Researcher: The target is a globin from Bdellovibrionota: MKILIAFFVLFASNIFANDLSTYKALGEEVGLTKVVDDLMVNLLKDERTKRFFEKADQKRIKEKLVEQFCMELGGPCKYTGQSMSRSHKGQDIKHSHFFALVELLQQAMDKHKIPSTAQNKLLAKLAPMHKDIINK

The starting design is an 82-residue minibinder: DDDDLDEELEEALKDPEFKAFMKELAKAMGMTFPQFLKYLKNDLDFDPKEWKRQYKYQKKRSPPAETVTLMLPFLRAMAAAQ

Modelled complex:
Amino acid sequence: MKILIAFFVLFASNIFANDLSTYKALGEEVGLTKVVDDLMVNLLKDERTKRFFEKADQKRIKEKLVEQFCMELGGPCKYTGQSMSRSHKGQDIKHSHFFALVELLQQAMDKHKIPSTAQNKLLAKLAPMHKDIINK
Amino acid sequence: DDDDLDEELEEALKDPEFKAFMKELAKAMGMTFPQFLKYLKNDLDFDPKEWKRQYKYQKKRSPPAETVTLMLPFLRAMAAAQ
């Protein structure tokens, strides 16, 4: 019985430590909010991306992005928006637009001195949404 | 064979740094380079110009190994979608 308890603790600790350390490295919900605020500034300045956001509800989009990033990193948040395929239907989003978003998100995280390892883990969690966003 | 994709991929692979990056992706996917190129052409909606542009941007930020670590999940997500 004592050996079984130690076995479970070892496996559970390793799994949670990875997800939690990335969420904390991004500054949790408050840090994510600051990154997303700067992301929206970047998206509105860039010709590749501004048409998707300039007439949209930017405050709501920022709130949904914070929820999404928080949830994907194992934080305590729930995503309350539409699915990725439903929210991007009919927007004619291409690979170049998605990669532009990645670049602009990286610039926002650099401004807040987020370590590259944490940045890459967030981006790896976002990669599966690529197929749901690009409708070719 | 898809001649338009073949031409775009061949043009992108003229850059020896991008070619080396693509070979590292093939290795990470468990494929030989010829197998990987055939897979990209036949099984994925792969855009060689956009991937080369993204590689060029990312290599300014990171060493080649970290660039593979960043871009590999996007390729795997494309593969999972087919």
């Amino acid at each position: 019985m004592k050996i079984l308890i130690a076995f479970f603790v070892l496996f559970a600790s390793n799994i949670f430590a990875n997800d939690l350390s990335t969420y904390k490295a991004l500054g949790e919900e408050v840090g994510l909010t600051k990154v997303v605020d700067d992301l929206m500034v970047n998206l509105l300045k860039d010709e590749r991306t501004k048409r998707f956001f300039e007439k949209a509800d930017q405050k709501r989009i920022k709130e949904k992005l914070v929820e999404q990033f928080c949830m994907e990193l194992g934080g305590p948040c729930k995503y309350t928006g539409q699915s990725m395929s439903r929210s991007h239907k009919g927007q004619d989003i291409k690979h170049s637009h998605f990669f532009a978003l990645v670049e602009l998100l990286q610039q926002a995280m650099d401004k807040h001195k987020i370590p590259s390892t944490a940045q890459n883990k967030l981006l790896a969690k976002l990669a599966p949404m690529h197929k749901d966003i690009i409708n070719k | 064979d898809d001649d338009d994709l073949d031409e775009e991929l061949e043009e992108a692979l003229k850059d020896p740094e991008f070619k080396a990056f693509m070979k590292e992706l093939a290795k990470a996917m468990g494929m030989t380079f010829p197998q990987f190129l055939k897979y990209l052409k036949n099984d994925l909606d792969f855009d060689p110009k956009e991937w080369k542009r993204q590689y060029k941007y990312q290599k300014k930020r990171s060493p080649p190994a970290e660039t593979v670590t960043l871009m590999l999940p996007f390729l795997r997500a494309m593969a999972a979608a087919q």

Modeller: All structures and outcomes here are computed predictions, not experimental measurements.

Researcher: Do the binder mutations p.Gln54Phe and p.Ala77Gly together weaken or strengthen association with the target?

Modeller: They strengthen the predicted association. Gln54, on binder helix 4, rests against target Phe99; the phenyl ring replacing it also reaches target Val102 and Glu103, although binder Glu50 loses its contact with Phe99. Position 77, on binder helix 5, only grazes the target either way. Covering more nonpolar surface probably helps, but the mutations' effects cannot be separated. Both enter the parent sequence, the best design so far.

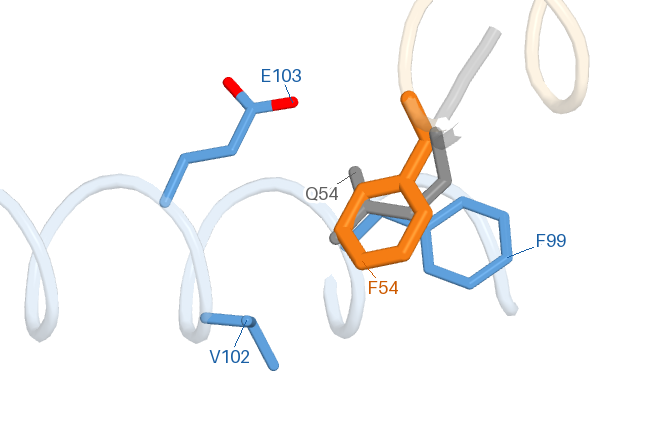
Binder p.Gln54Phe, with the old side chain gray, the new one orange, and target Phe99, Val102 and Glu103 blue. Dashes in these pictures mark polar contacts in a single prediction; the text goes by what most predictions agree on, which may be fewer bonds.

Researcher: Evaluate p.Arg53Leu with p.Phe54Val: better binder, worse binder, or equivalent?

Modeller: A far worse binder, by prediction. In the parent sequence, Arg53 sits near the like-charged target Arg48, and Phe54 covers the patch around target Phe99. This candidate cannot be placed reliably, so its contacts are unknown. Valine may be too short for that patch, outweighing any relief of charge repulsion.

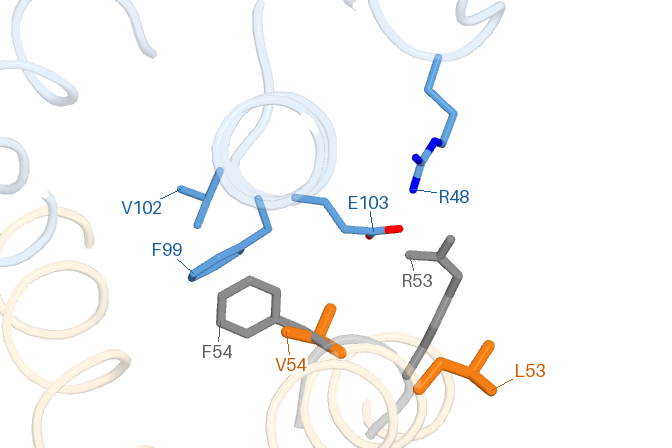
Binder p.Phe54Val and p.Arg53Leu with target Arg48, Phe99, Val102 and Glu103.

Researcher: How does p.Asp45Trp with p.Arg61Thr stack up against the parent sequence?

Modeller: Roughly level in predicted binding, so neither is kept. In a binder loop, Trp45 still touches target His95 but lacks aspartate's hydrogen bonds to it. On binder helix 4, Arg61 lies against target Gln106, forms a salt bridge with Asp110 and hydrogen-bonds to Gln119; threonine trades these for a backbone hydrogen bond with target Ser116. New hydrogen bonds elsewhere, to target Asp110 and Asn120, may compensate.

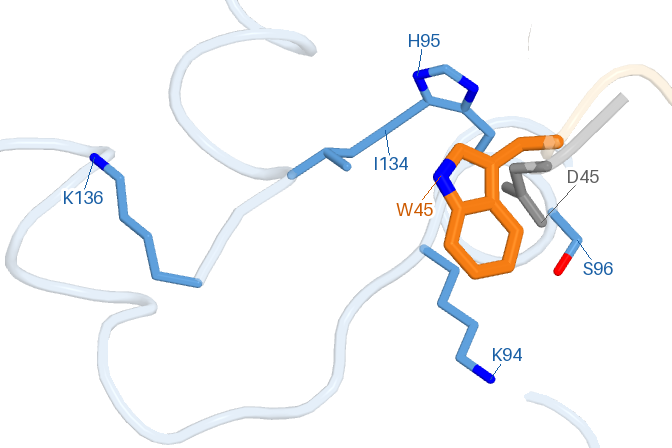
Binder p.Asp45Trp with target residues including Lys94, His95 and Ser96.

Researcher: Say whether p.Asp43His with p.Arg61Leu raises binding.

Modeller: It doesn't; predicted binding falls sharply. Asp43, on binder helix 3, only brushes target His95, whereas leucine at 61 cannot supply arginine's salt bridge to target Asp110. That loss is a plausible cause, but there is no dependable structure to check it against.

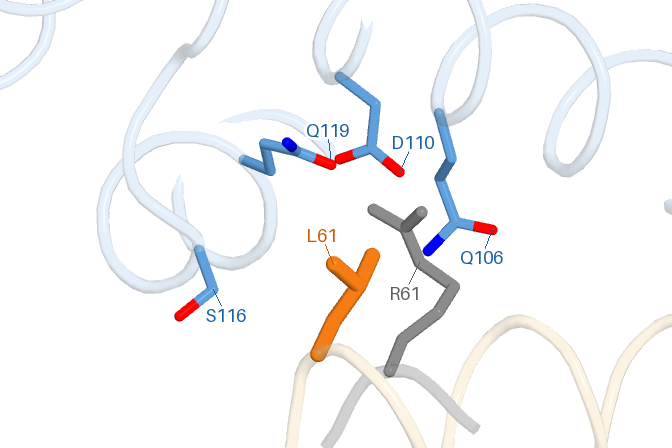
Binder p.Arg61Leu with target Gln106, Asp110, Ser116 and Gln119.

Researcher: Does p.Glu50Tyr with p.Phe54Val weaken or strengthen the association?

Modeller: It is predicted to weaken it. Glu50, on binder helix 4, touches target Ser96 in the parent sequence, and where the new side chains settle is uncertain. Valine again removes the ring lying on target Phe99, though tyrosine's bulk could also contribute.

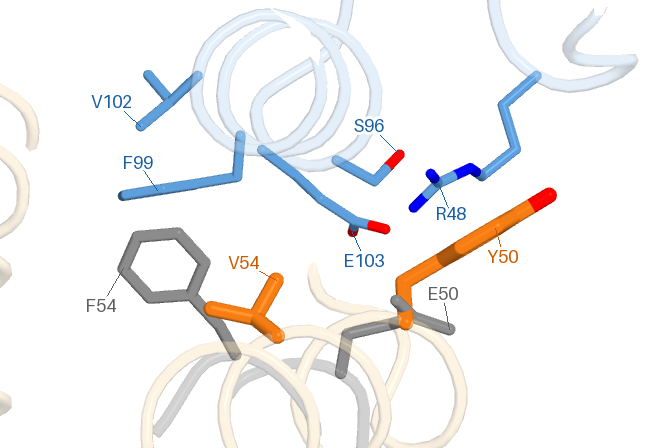
Binder p.Glu50Tyr and p.Phe54Val with target Arg48, Ser96, Phe99, Val102 and Glu103.

Researcher: Evaluate p.Phe54Met: better, worse, or equivalent?

Modeller: Equivalent in the predictions, so phenylalanine stays. Methionine reaches the same target residues, Phe99, Val102 and Glu103. This suggests the site needs a sizeable nonpolar side chain, which need not be aromatic.

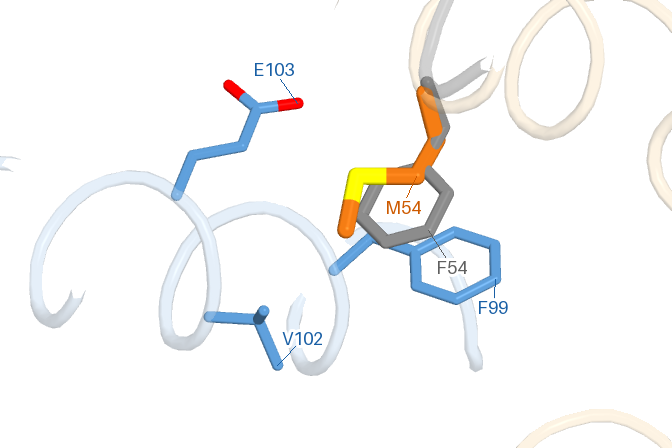
Binder p.Phe54Met with target Phe99, Val102 and Glu103.

Researcher: How does p.Tyr57Phe compare with the parent sequence on binding?

Modeller: Far ahead of it, as modelled. Tyr57, on binder helix 4, contacts target Glu103, while phenylalanine lies across Glu103, Gln106 and Gln107. Binder helix 5 also engages differently: its Phe74 leaves target His130 and gains Val102 and Leu123, and its Met78 gains target Phe99. With no hydroxyl needing water or a bonding partner, the ring may settle better on the carbon portions of those polar target side chains. This candidate becomes the parent sequence.

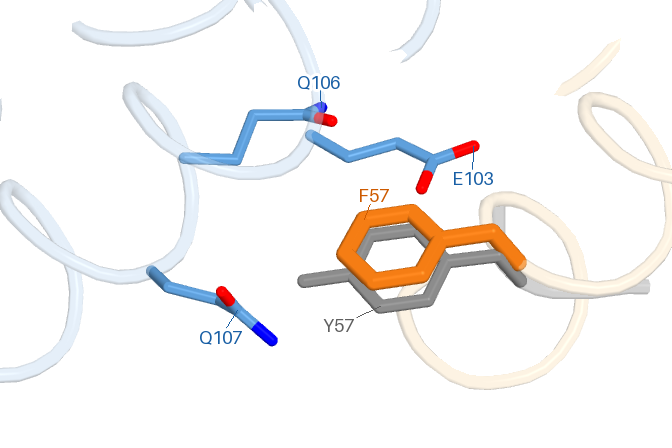
Binder p.Tyr57Phe with target Glu103, Gln106 and Gln107.

Researcher: Say whether p.Phe54Tyr raises binding.

Modeller: It doesn't; it greatly lowers computed binding. The ring still meets target Phe99, Val102 and Glu103, but binder Phe74 loses target Leu123, and binder Met78 loses target Phe99. Since phenylalanine and methionine both suit this position, the likely cost is accommodating a polar hydroxyl in a largely nonpolar site.

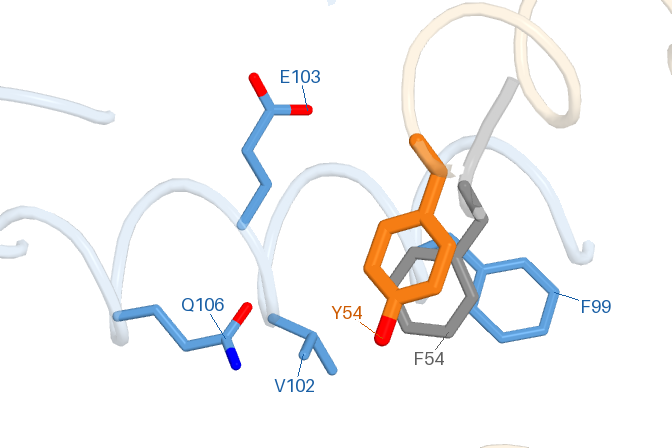
Binder p.Phe54Tyr with target Phe99, Val102, Glu103 and Gln106.

Researcher: Does p.Arg61Glu with p.Pro73Lys weaken or strengthen the association?

Modeller: It weakens the predicted association severely. No trustworthy arrangement emerges, but glutamate would put a negative charge where arginine pairs with target Asp110, so repulsion is plausible. Pro73, on binder helix 5, only skims target Ala127, yet replacing it may matter too.

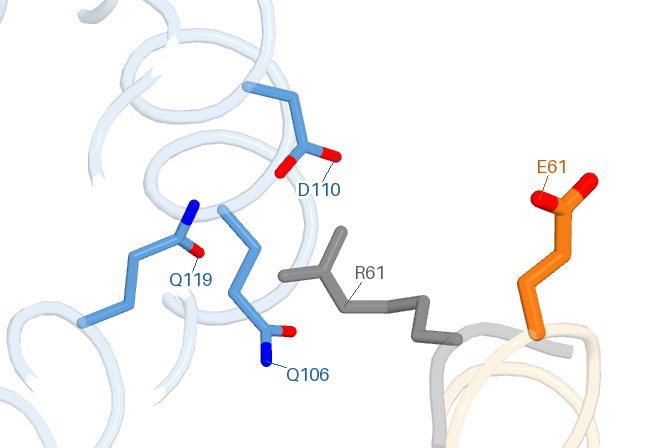
Binder p.Arg61Glu, overlaid on the parent sequence's pose, with target Gln106, Asp110 and Gln119.

Researcher: Is p.Met78Gln a better binder, a worse one, or equivalent?

Modeller: A worse one, by prediction. Binder Met78 lies against target His95 and Phe99, whereas glutamine finds no lasting contact, and binder Phe74 slips off target Leu123. The amide is similar in size but probably prefers water to these rings.

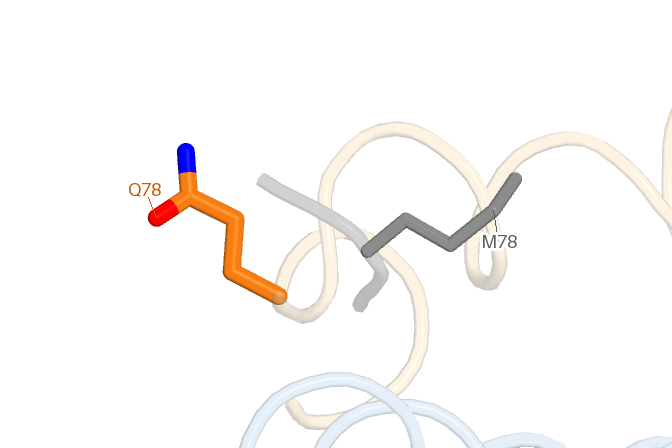
Binder p.Met78Gln, with the old binder overlaid on the new pose and no target residue near enough to draw.

Researcher: How does p.Glu50Trp stack up against the parent sequence?

Modeller: Far behind it in predicted binding. The side chain switches from target Ser96 to Arg48. Binder Phe74 and Met78 lose target Leu123 and Phe99 respectively, although binder Met71 picks up Phe99. The large indole may disturb how helix 5 sits on the target.

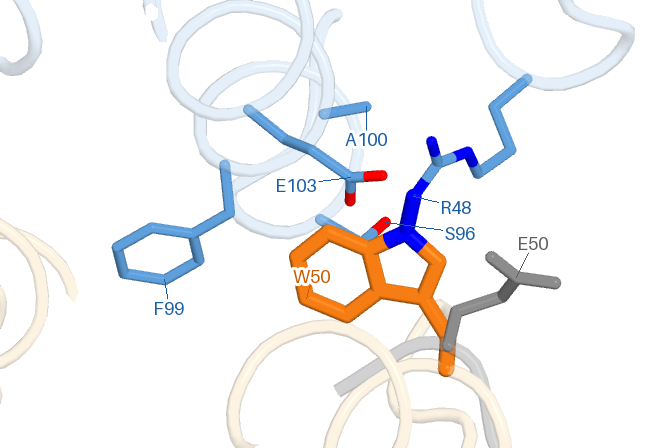
Binder p.Glu50Trp, the old binder overlaid on the new pose, with target residues including Arg48, Ser96 and Phe99.

Researcher: Say whether p.Glu50Gln raises binding.

Modeller: It does in the predictions, and it joins the parent sequence. Glutamine keeps the contact with target Ser96, and binder Ala81 gains one with target Lys131. So small a difference in contacts explains little. Shedding a charge while keeping the shape may make the side chain easier to hold against the target.

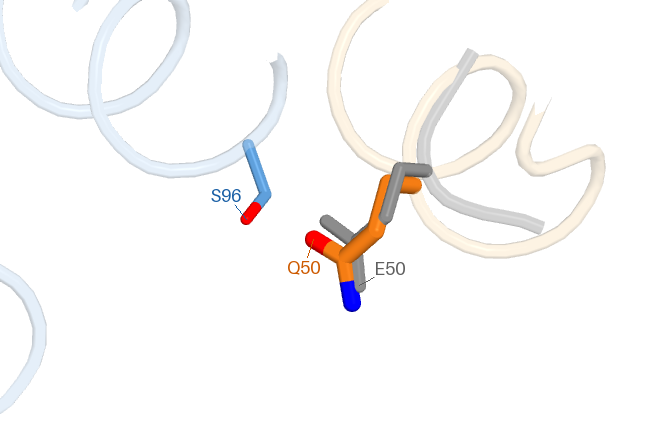
Binder p.Glu50Gln with target Ser96.

Researcher: Does p.Met29Phe with p.Arg61Lys weaken or strengthen the association?

Modeller: It greatly weakens the modelled association. Position 29, on binder helix 2, has no persistent target contact with either side chain. Binder Lys61 keeps the salt bridge to target Asp110 but exchanges Gln106 and Gln119 for Ser116, while binder Trp51 and Phe54 lose contacts around target Phe99. Charge alone may not preserve the fit, though an internal effect of binder Phe29 is also possible.

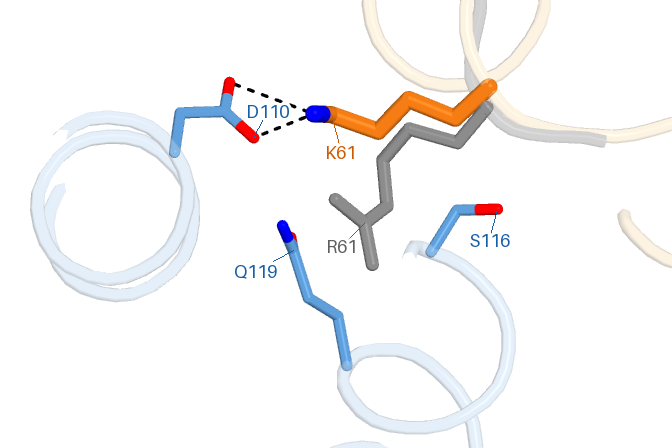
Binder p.Arg61Lys, the old binder overlaid on the new pose, with target Asp110, Ser116 and Gln119.

Researcher: Evaluate p.Val68Tyr: better, worse, or equivalent?

Modeller: Far worse in predicted binding. Neither side chain at this position on binder helix 5 consistently touches the target, so the contacts don't explain it. The larger ring might disrupt the binder's own packing.

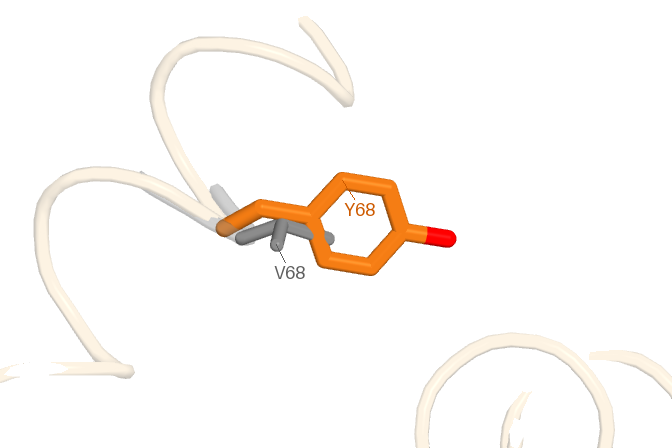
Binder p.Val68Tyr, with no target residue close enough to show.

Researcher: Where does p.Lys56Gln with p.Phe57Ile stand against the parent sequence?

Modeller: Behind it on computed binding. Position 56, on binder helix 4, makes no regular target contact before or after. Binder Ile57 keeps target Glu103 but loses Gln106 and Gln107. A short, branched side chain probably covers this surface less well than a flat ring, though the pair doesn't isolate that effect.

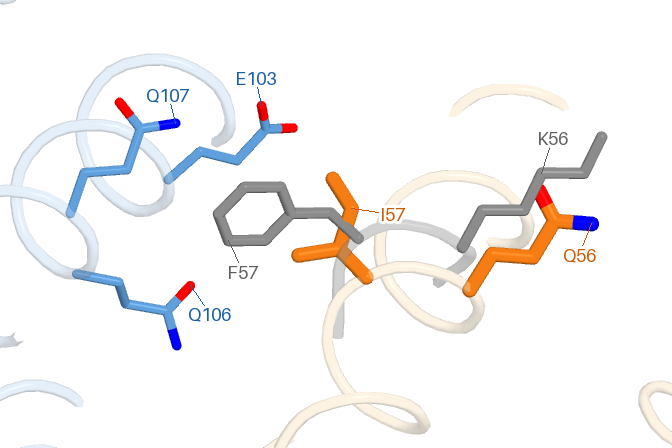
Binder p.Phe57Ile and p.Lys56Gln with target Glu103, Gln106 and Gln107.

Researcher: Say whether p.Lys60Pro raises binding.

Modeller: It doesn't; expected binding drops steeply. Neither residue holds a target contact, but proline lacks the backbone hydrogen a helix needs and may distort binder helix 4 beside Arg61. The binder shifts, with its Phe74 leaving target Val102 and Ala127 and its Met78 leaving target Phe99.

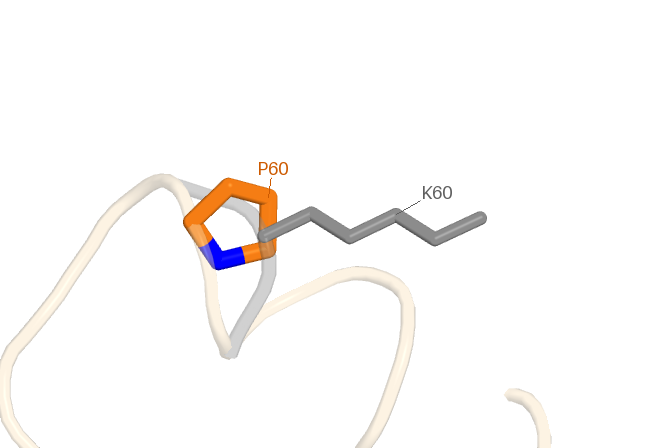
Binder p.Lys60Pro, with no target residue within drawing range.

Researcher: Does p.Gln58Arg weaken or strengthen the association?

Modeller: It weakens it, as predicted. Gln58, on binder helix 4, hydrogen-bonds to target Gln106; arginine keeps that partner and adds target Asn120. However, the binder moves, its Arg61 losing target Gln119 and its Phe74 losing target Val102 and Ala127. Fitting the longer side chain seems to cost more than the extra bond returns.

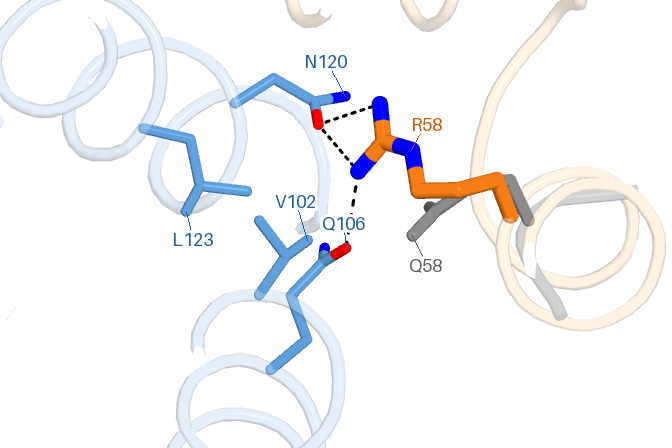
Binder p.Gln58Arg with target Val102, Gln106, Asn120 and Leu123.

Researcher: Evaluate p.Phe57Tyr: better binder, worse binder, or equivalent?

Modeller: A far worse binder in the predictions. The restored tyrosine leaves target Glu103 and Gln107 and hydrogen-bonds to Asp110 and Gln119, the target partners of binder Arg61. The binder repositions, and its Phe54 loses target Val102 and Glu103. The hydroxyl appears to gain its bonds at the expense of packing, consistent with the earlier benefit of removing it.

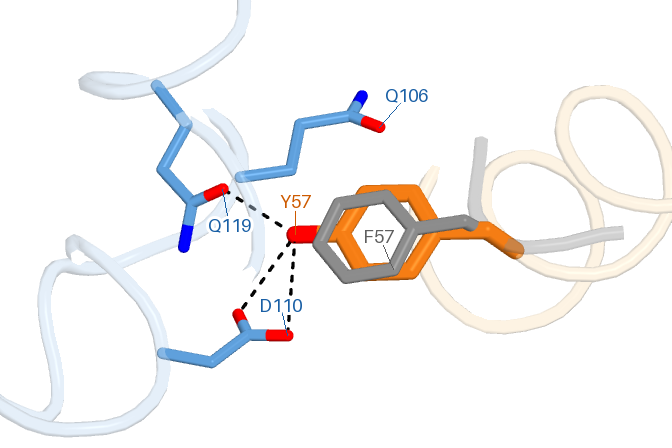
Binder p.Phe57Tyr, the old binder overlaid on the new pose, with target Gln106, Asp110 and Gln119.

Researcher: How does p.Arg61Lys alone stack up against the parent sequence?

Modeller: Far behind it in predicted binding, even without p.Met29Phe. Lysine again pairs with target Asp110 and makes a backbone hydrogen bond with Ser116, giving up Gln106 and Gln119. Arginine's broad, flat guanidinium group probably engages several partners in a way lysine's amine cannot.

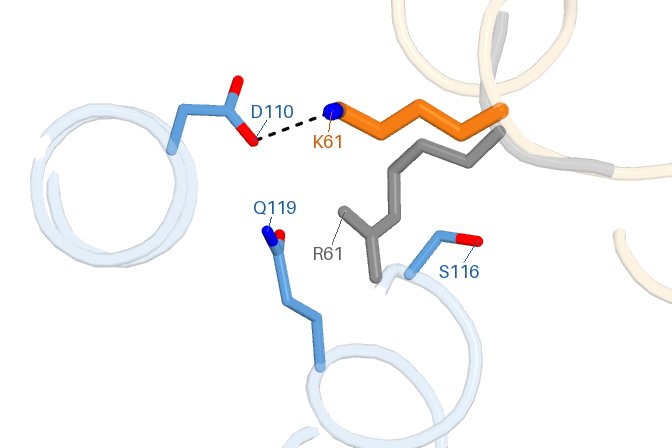
Binder p.Arg61Lys, the old binder superimposed on the new pose, beside target Asp110, Ser116 and Gln119.

Researcher: Which candidate is best overall?

Modeller: The one carrying p.Glu50Gln, p.Gln54Phe, p.Tyr57Phe and p.Ala77Gly. It is predicted to bind far better than the starting design, with a confidently modelled interface.

Its sequence is: DDDDLDEELEEALKDPEFKAFMKELAKAMGMTFPQFLKYLKNDLDFDPKQWKRFYKFQKKRSPPAETVTLMLPFLRGMAAAQ

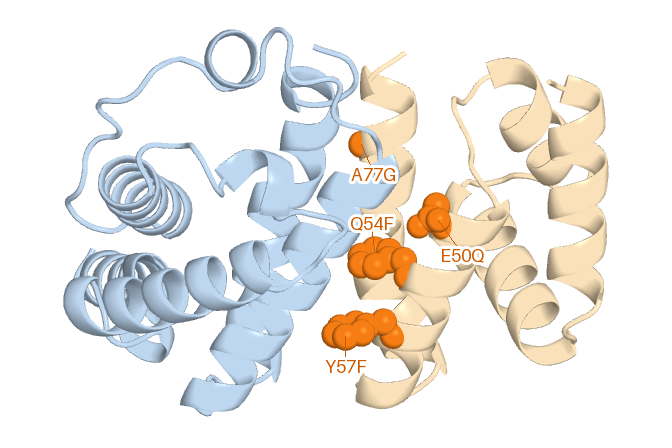
The whole final complex, with the target pale blue, the binder pale orange and side chains that differ from the start as orange spheres.

Researcher: What does this target want from a binder?

Modeller: The predictions favor an interface carried by binder helices 4 and 5. On helix 4, they favor phenylalanine or methionine at 54, joining binder Trp51 against target Phe99, and phenylalanine at 57 across target Glu103, Gln106 and Gln107. Glutamine suits position 50, beside target Ser96, and position 58, bonded to target Gln106. Arginine is preferred at 61, linking target Gln106, Asp110 and Gln119; the only replacement that holds level is threonine, accompanied by p.Asp45Trp.

On helix 5, they favor nonpolar Met78 against target His95 and Phe99. Binder Phe74, never itself varied, lies among target Phe98, Phe99, Val102, Leu123, Ala127 and His130, and several poorer candidates loosen its contacts.

They argue against tyrosine at binder positions 54 and 57, bulky rings at 50 and 68, arginine at 58, proline at 60, lysine at 61 and glutamine at 78, and less certainly against short, branched side chains at 54 and 57. Overall, they favor keeping both helices closely packed on the target over adding hydrogen bonds that displace them.